A binder for this site on the Imm30 family immunity protein from Psychrobacillus faced a problem of mixed chemistry. Aromatic and aliphatic side chains lay among many acidic groups and a few basic ones, and covering such a surface displaces water from charged and nonpolar groups alike.

Target sequence: MNVRSELKKIYSNRLLQSPTEVSEFEKALDNLINLGKTSIITELCMVFDDDTERYEVMFGLVHGIEHLYKESIEEGVYLIALAVPSIIDRAREWMEVLHFRILNHEQVRSIYANELTK

Starting minibinder, 78 residues: MDRQTELLIKFLRRRLKRIKKENGDDDDDDDDVIYDEEDIYEVFRELYFELYLDDDDDPDEEGFSELYEFVKAFIKKR

Structure prediction before any mutation:
Amino acid sequence: MNVRSELKKIYSNRLLQSPTEVSEFEKALDNLINLGKTSIITELCMVFDDDTERYEVMFGLVHGIEHLYKESIEEGVYLIALAVPSIIDRAREWMEVLHFRILNHEQVRSIYANELTK
Amino acid sequence: MDRQTELLIKFLRRRLKRIKKENGDDDDDDDDVIYDEEDIYEVFRELYFELYLDDDDDPDEEGFSELYEFVKAFIKKR
């Protein structure tokens, strides 16, 4: 499996406007998440787009990112933060979703607050 | 209305409009859209779990019901 190829595929299908795009998006997402590498979180964040039609499918990307960082929470939160400047104009709402989900999760929220104060 | 609720309502409206379109109910009446209350509830419940709950938390039933009634009323006034 080629990570860069899968990242390109999930990005190309990010608008989720058809069943074909959903299928390709979900296949690429599964492949990327199954690698289990926290290090790709910043690149996964590049996939978010506020213009996504079937947003319920995009929540799968949110869950996948959270799965990747649950073993390295501080690193995961940092990697998400690194993506923000690149995508804030395209994906503000999705960054807010991640932000609110971080605040909802007590364990993650504490780590996130510490990272903001450094 | 706080930002988290604004996001929930935006997602909810988008999903409800797509459900109506897929059901063939979206014909000539562009300004007077009426949503099925079962659809409102089911989509709201999904979004509430995504946006307001920790994975390990039990839902606060009072908080869920209070927000649901507010959001339902808000959607119906538009």

All structures and binding effects described here were predicted by computation, and none was measured. At the start, binder helix 1 placed L7 against target F100 and F11 against target Y55, W94 and V97, with basic residues on either side. Helix 2 contributed L47, E50 and L51. Each design was made from, and compared with, the best so far, called the parent. Below, residues belong to the binder unless labelled as the target's.

R15N/E22D was predicted to bind much more weakly than the starting design. R15 had formed a salt bridge with target E56, whereas the shorter, neutral asparagine engaged only target Y55. Position 22 gave up just a marginal contact with target R54, so the lost charge pair was the likelier cause, although it was not isolated.

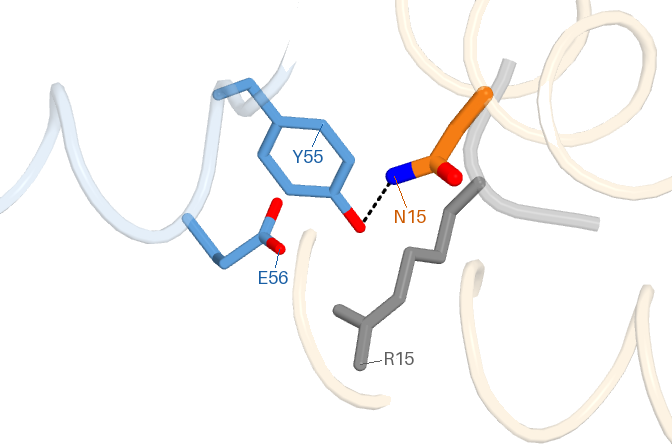
R15N beside target Y55 and E56, with the old side chain in gray, the new one in orange and target residues in blue. These views use one predicted model apiece and draw its polar contacts as dashes; the text goes by what most predictions agree on, which may be fewer bonds.

R14K/G63P was predicted to stabilize the complex and became the parent. Lysine kept the arginine's hydrogen bond to the backbone of target T52 and added packing against target E53 and Y55. Position 63, in helix 3, had no persistent target contact with either residue. A better fit of lysine or a backbone stiffened by proline could each have contributed.

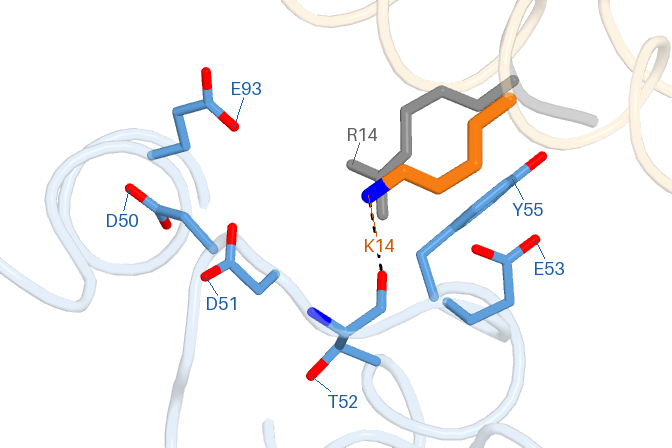
R14K among target D50, D51, T52, E53, Y55 and E93.

R3E/Q4D/R18E/D55N was expected to be a much weaker binder, and could not be placed reliably on the target. In the parent, R3 paired with target E93 and E96, R18 with target E56, and D55 with target R101. The two charge reversals probably turned attraction into repulsion at both ends of helix 1.

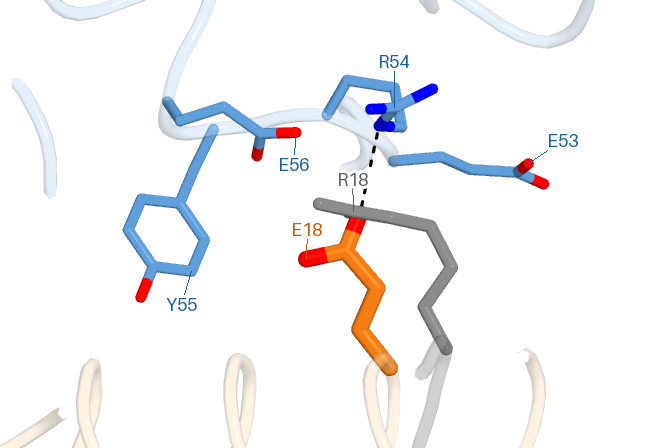
R18E near target E53, R54, Y55 and E56.

A large destabilization was predicted for F11H/E50R/Y52F/D54P, with no dependable binding mode. Histidine put a more polar ring where F11 had met the target's hydrophobic residues, and E50R put a positive charge where glutamate had paired with target R101. Either could have been costly, as could replacing D54, which had rested on target H105.

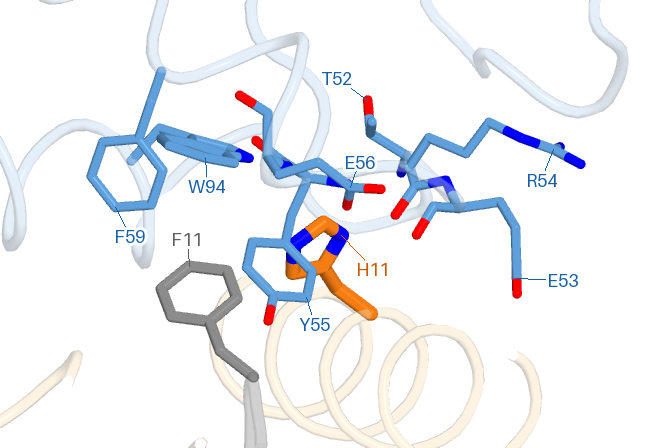
F11H overlaid on the parent's pose, near target Y55, F59 and W94.

With E22S/L47I/E50K/L51P, predicted binding was far weaker and the arrangement of the complex uncertain. The mutations removed the acidic partners of target R54 and R101. L51 had packed against target V97 and made a backbone hydrogen bond to target N104, and proline there may have distorted helix 2.

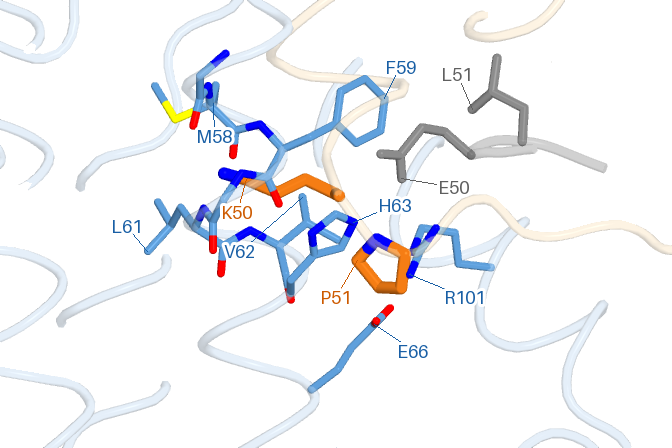
E50K and L51P overlaid on the parent's pose, near target F59, H63, E66 and R101.

E50S/D54T was predicted to bind more weakly. Serine retained the packing against target F59 and the backbone hydrogen bond to target R101, but lost the hydrogen bond to target H63 and the salt bridge to target R101. D55 also lost its bridge to that arginine. Because T54 still lay against target H105, the missing carboxylate at position 50 seemed the better explanation, apparently outweighing new backbone hydrogen bonds from Y52 and L53.

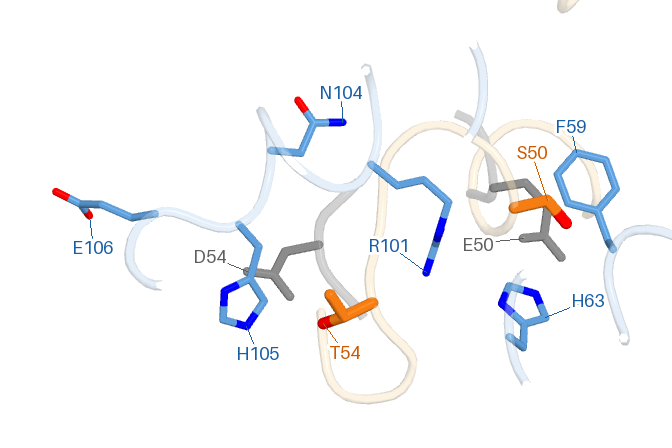
E50S and D54T with target F59, H63, R101, N104 and H105.

Q4M/R18Y/F49Q/D54L was predicted to destabilize the complex greatly, and its new contacts could not be assigned. R18 had bonded to the backbone of target E53 and paired with target E56. Tyrosine could not supply that charge, though the changes beside target F100 (position 4) and H105 (position 54) may also have mattered.

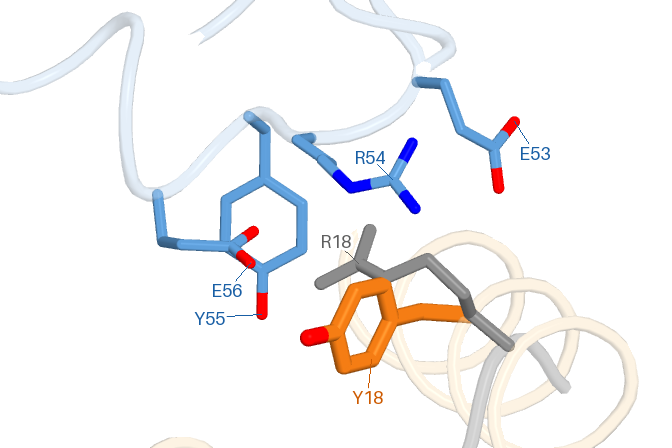
R18Y overlaid on the parent's pose, with target E53 to E56.

The R3H/Q4M/R18D/V43M design was expected to be a far weaker binder and had no well-defined position on the target. It lacked two arginines that had engaged target E93, E96 and E56. Histidine is mostly neutral and aspartate is negative, so helix 1 presumably matched these acidic patches less well.

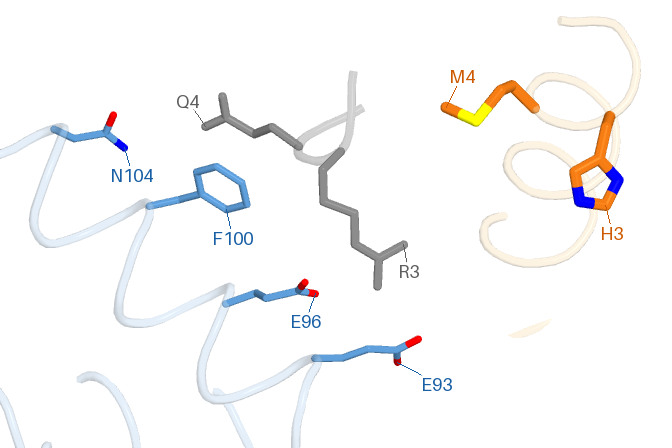
R3H and Q4M overlaid on the parent's pose, with target E93, E96, F100 and N104.

For Q4L/L7V/K14L/L47A, the prediction was much weaker binding, without a trustworthy geometry. Valine and alanine shortened side chains that had reached target F100 and Y55, respectively, and leucine could not reproduce the side-chain hydrogen bond from K14 to target T52. Lost packing and lost polar contact may have acted together.

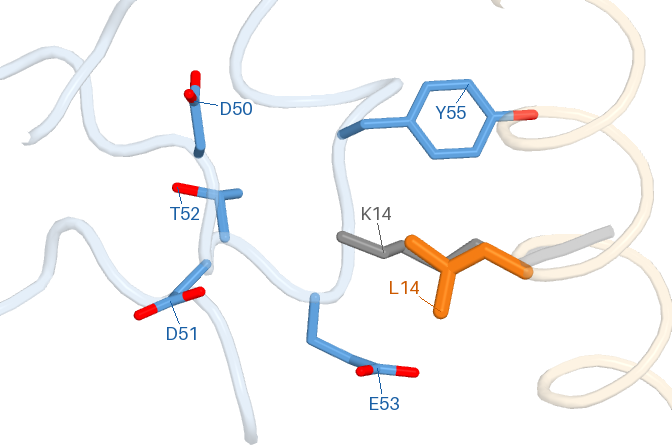
K14L overlaid on the parent's pose, with target D50 to E53 and Y55.

Q4R/K14R/E38D/K76R left predicted binding essentially unchanged, and the parent was retained. R4 stayed against target F100 and added a hydrogen bond to target N104. R14 kept the contacts with target T52 and E53 but not Y55, while positions 38 and 76 made no lasting contact. A gain and a loss may have cancelled, or all four mutations may have mattered little.

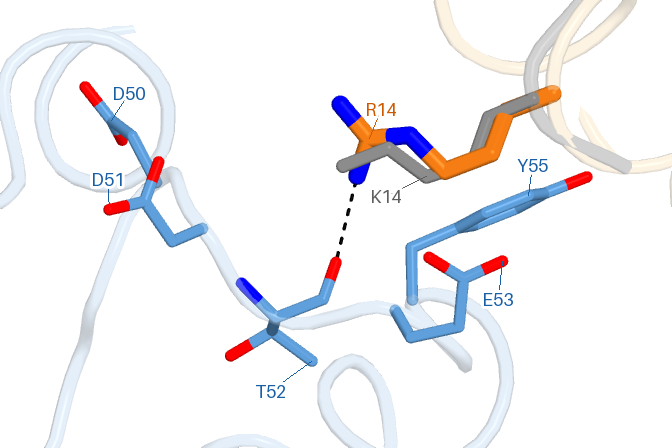
K14R beside target D50 to E53 and Y55.

K10R/Y52T was expected to be a weaker binder. Arginine preserved the salt bridge with target E93 but not the lysine's packing against it, and position 52 still only grazed target N104. Elsewhere, R3 stopped packing against target E96 and D54 against target H105, while Q4, L7 and K14 gained contacts. These mixed changes did not clearly explain the result.

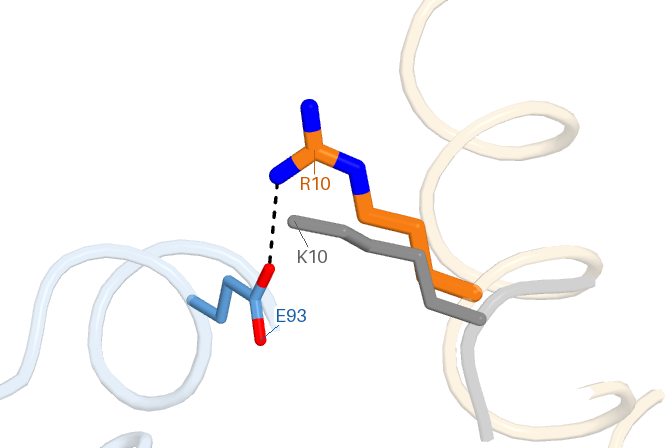
K10R beside target E93.

The pair R3K/E50L was predicted to destabilize the complex severely, and no reliable placement emerged. Lysine conserved the charge at position 3, whereas the leucine side chain could form neither of the glutamate's polar links to target H63 and R101. This again suggested a need for the E50 carboxylate, although a cost from R3K could not be excluded.

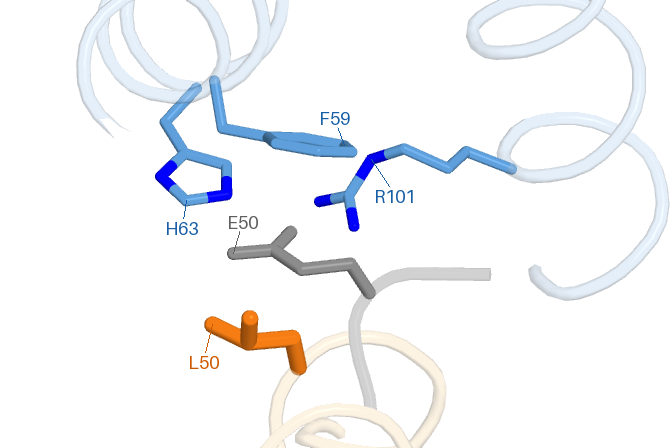
E50L overlaid on the parent's pose, with target F59, H63 and R101.

R3E/K14E/R15H/L53M was predicted to bind far more weakly, and the binder shifted on the target. E3 sat near the like charge of target E96, E14 lost the hydrogen bond to target T52, and H15 engaged target Y55 without bridging to target E56. The pairing of E22 with target R54 also disappeared. Removing three positive charges opposite an acidic surface was the probable cause.

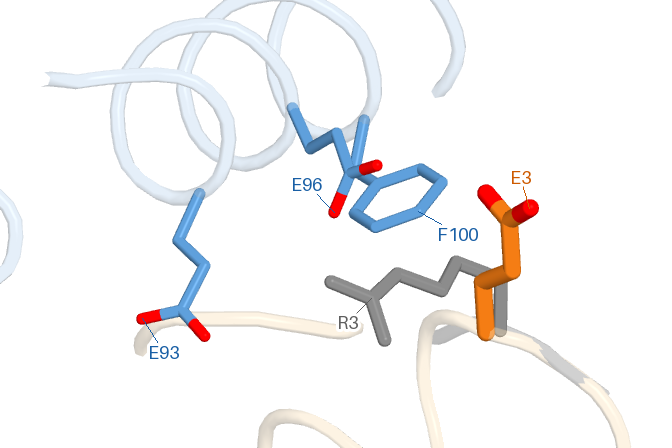
R3E with target E93, E96 and F100.

Much weaker binding was also predicted for L7R/F11Y/Y52Q/D55V, whose bound position was unresolved. L7R introduced a charge beside target F100, and F11Y added a hydroxyl near target W94 and V97. Burying either group could have been unfavorable, and D55V additionally removed a partner of target R101.

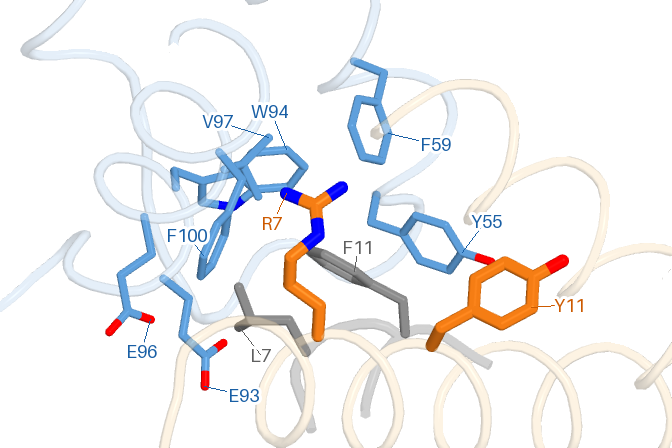
F11Y and L7R overlaid on the parent's pose, near target Y55, W94, V97 and F100.

Q4R/D31S/E42N/D57E was predicted to bind more tightly and became the parent, carrying R14K/G63P with it. R4 again added a hydrogen bond to target N104 while lying against target F100. D54 gained packing against target N104, and K14 lost its packing against target Y55. The other three mutated positions made no persistent target contact, but removing two acids may have eased long-range repulsion. Q4R had also appeared in a design with unchanged predicted binding, so it could not take sole credit.

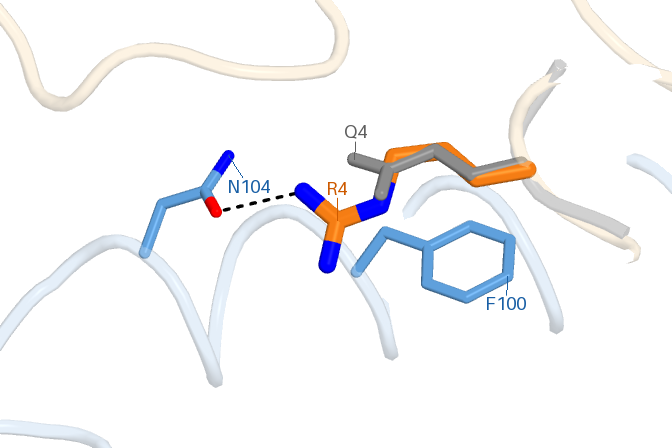
Q4R with target F100 and N104.

Relative to this new parent, Y52I/D55P was predicted to destabilize the complex. Proline exchanged the salt bridge between D55 and target R101 for a glancing contact with target H105, and E22 lost its bridge to target R54. Position 52 remained peripheral, which pointed to the lost charge pairs as a plausible cause.

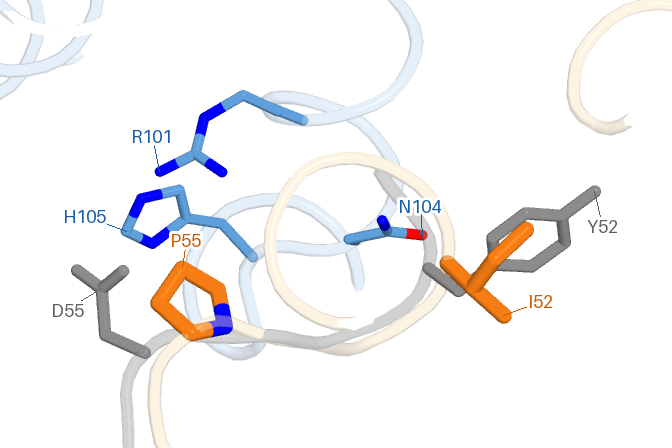
D55P and Y52I with target R101, N104 and H105.

L47Y/L51F was expected to be a weaker binder. Y47 packed against target F59 instead of target Y55, and F51 added contact with target F59 while keeping the leucine's interactions. R15 lost its packing against target Y55, although L7 and K14 gained contacts. The larger rings may have fitted less well, but the contacts alone did not establish why.

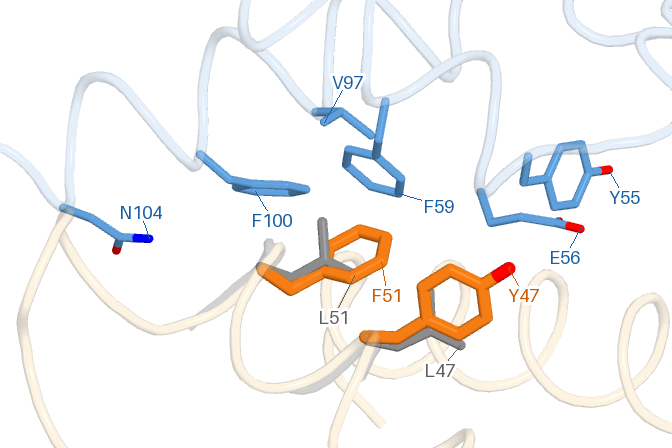
L51F and L47Y near target Y55, F59, V97 and N104.

K10E/Y52L was predicted to bind much more weakly. The salt bridge from K10 to target E93 gave way to two neighboring negative charges, and K14 lost its hydrogen bond to target T52. Leucine, like the tyrosine before it, only brushed target N104, so the charge reversal was the likely source.

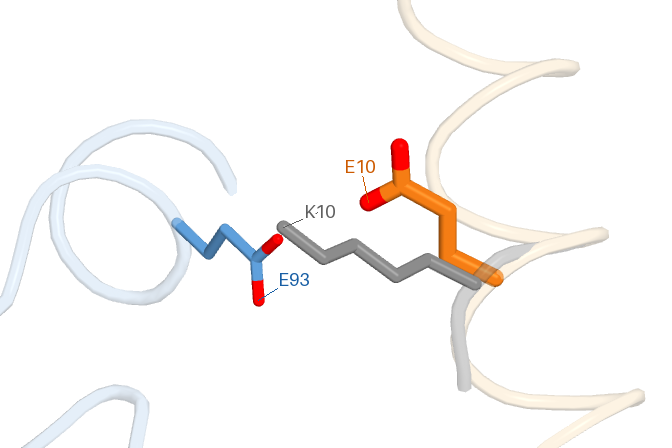
K10E beside target E93.

K14E/R15M/E22R/L53P was predicted to destabilize the complex strongly and yielded no credible bound structure. K14E brought an acid toward target E53, R15M removed a partner of target E56, and E22R set a positive charge where glutamate had paired with target R54. Together, these probably undid the charge matching around that target loop.

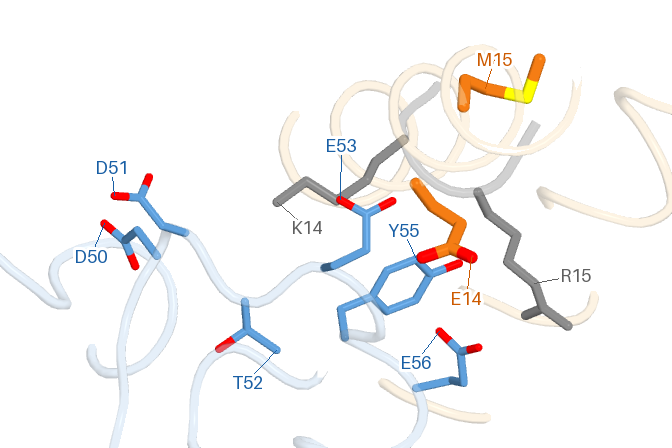
K14E and R15M overlaid on the parent's pose, with target D50 to E53, Y55 and E56.

The best design overall was Q4R/R14K/D31S/E42N/D57E/G63P. It was expected to be a stronger binder than the starting design, and its interface was modelled with confidence.

Final sequence: MDRRTELLIKFLRKRLKRIKKENGDDDDDDSDVIYDEEDIYNVFRELYFELYLDDDEDPDEEPFSELYEFVKAFIKKR

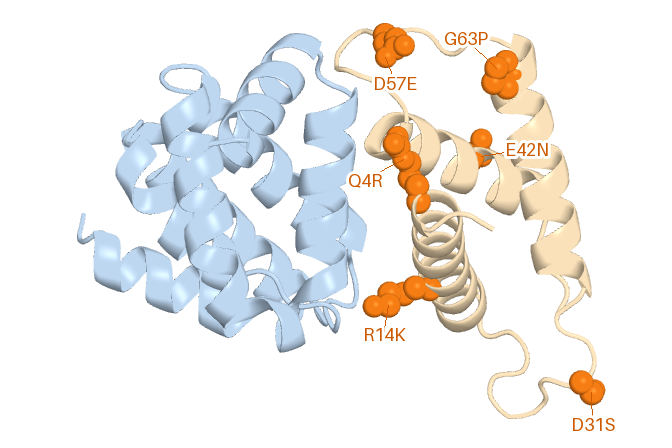
The whole final complex, with the target in pale blue, the binder in pale orange and side chains that differ from the start as orange spheres.

Overall, the predictions favored a hydrophobic center bordered by matched charges. The center comprised F11 against target Y55, F59, W94 and V97, with L7, L47 and L51 against target F100, Y55 and V97, respectively. Designs that made these side chains smaller, larger or more polar were all predicted to bind more weakly, although none changed a single position alone. Along helix 1, the favored residues were basic: R3 for target E96, K10 for target E93, R15 and R18 for target E56, and K14 for the backbone of target T52. The best design also had R4 reaching target F100 and N104.

Acidic side chains were favored where the target offered arginine, with E22 facing target R54 and both E50 and D55 facing target R101. E50 also hydrogen-bonded to target H63, and every design that replaced it lost predicted affinity. The predictions argued against acids at positions 3, 10, 14 and 18, against removing the charge at 15 or 50, and, less directly, against proline at the end of helix 2 or in the adjoining loop positions 53 to 55.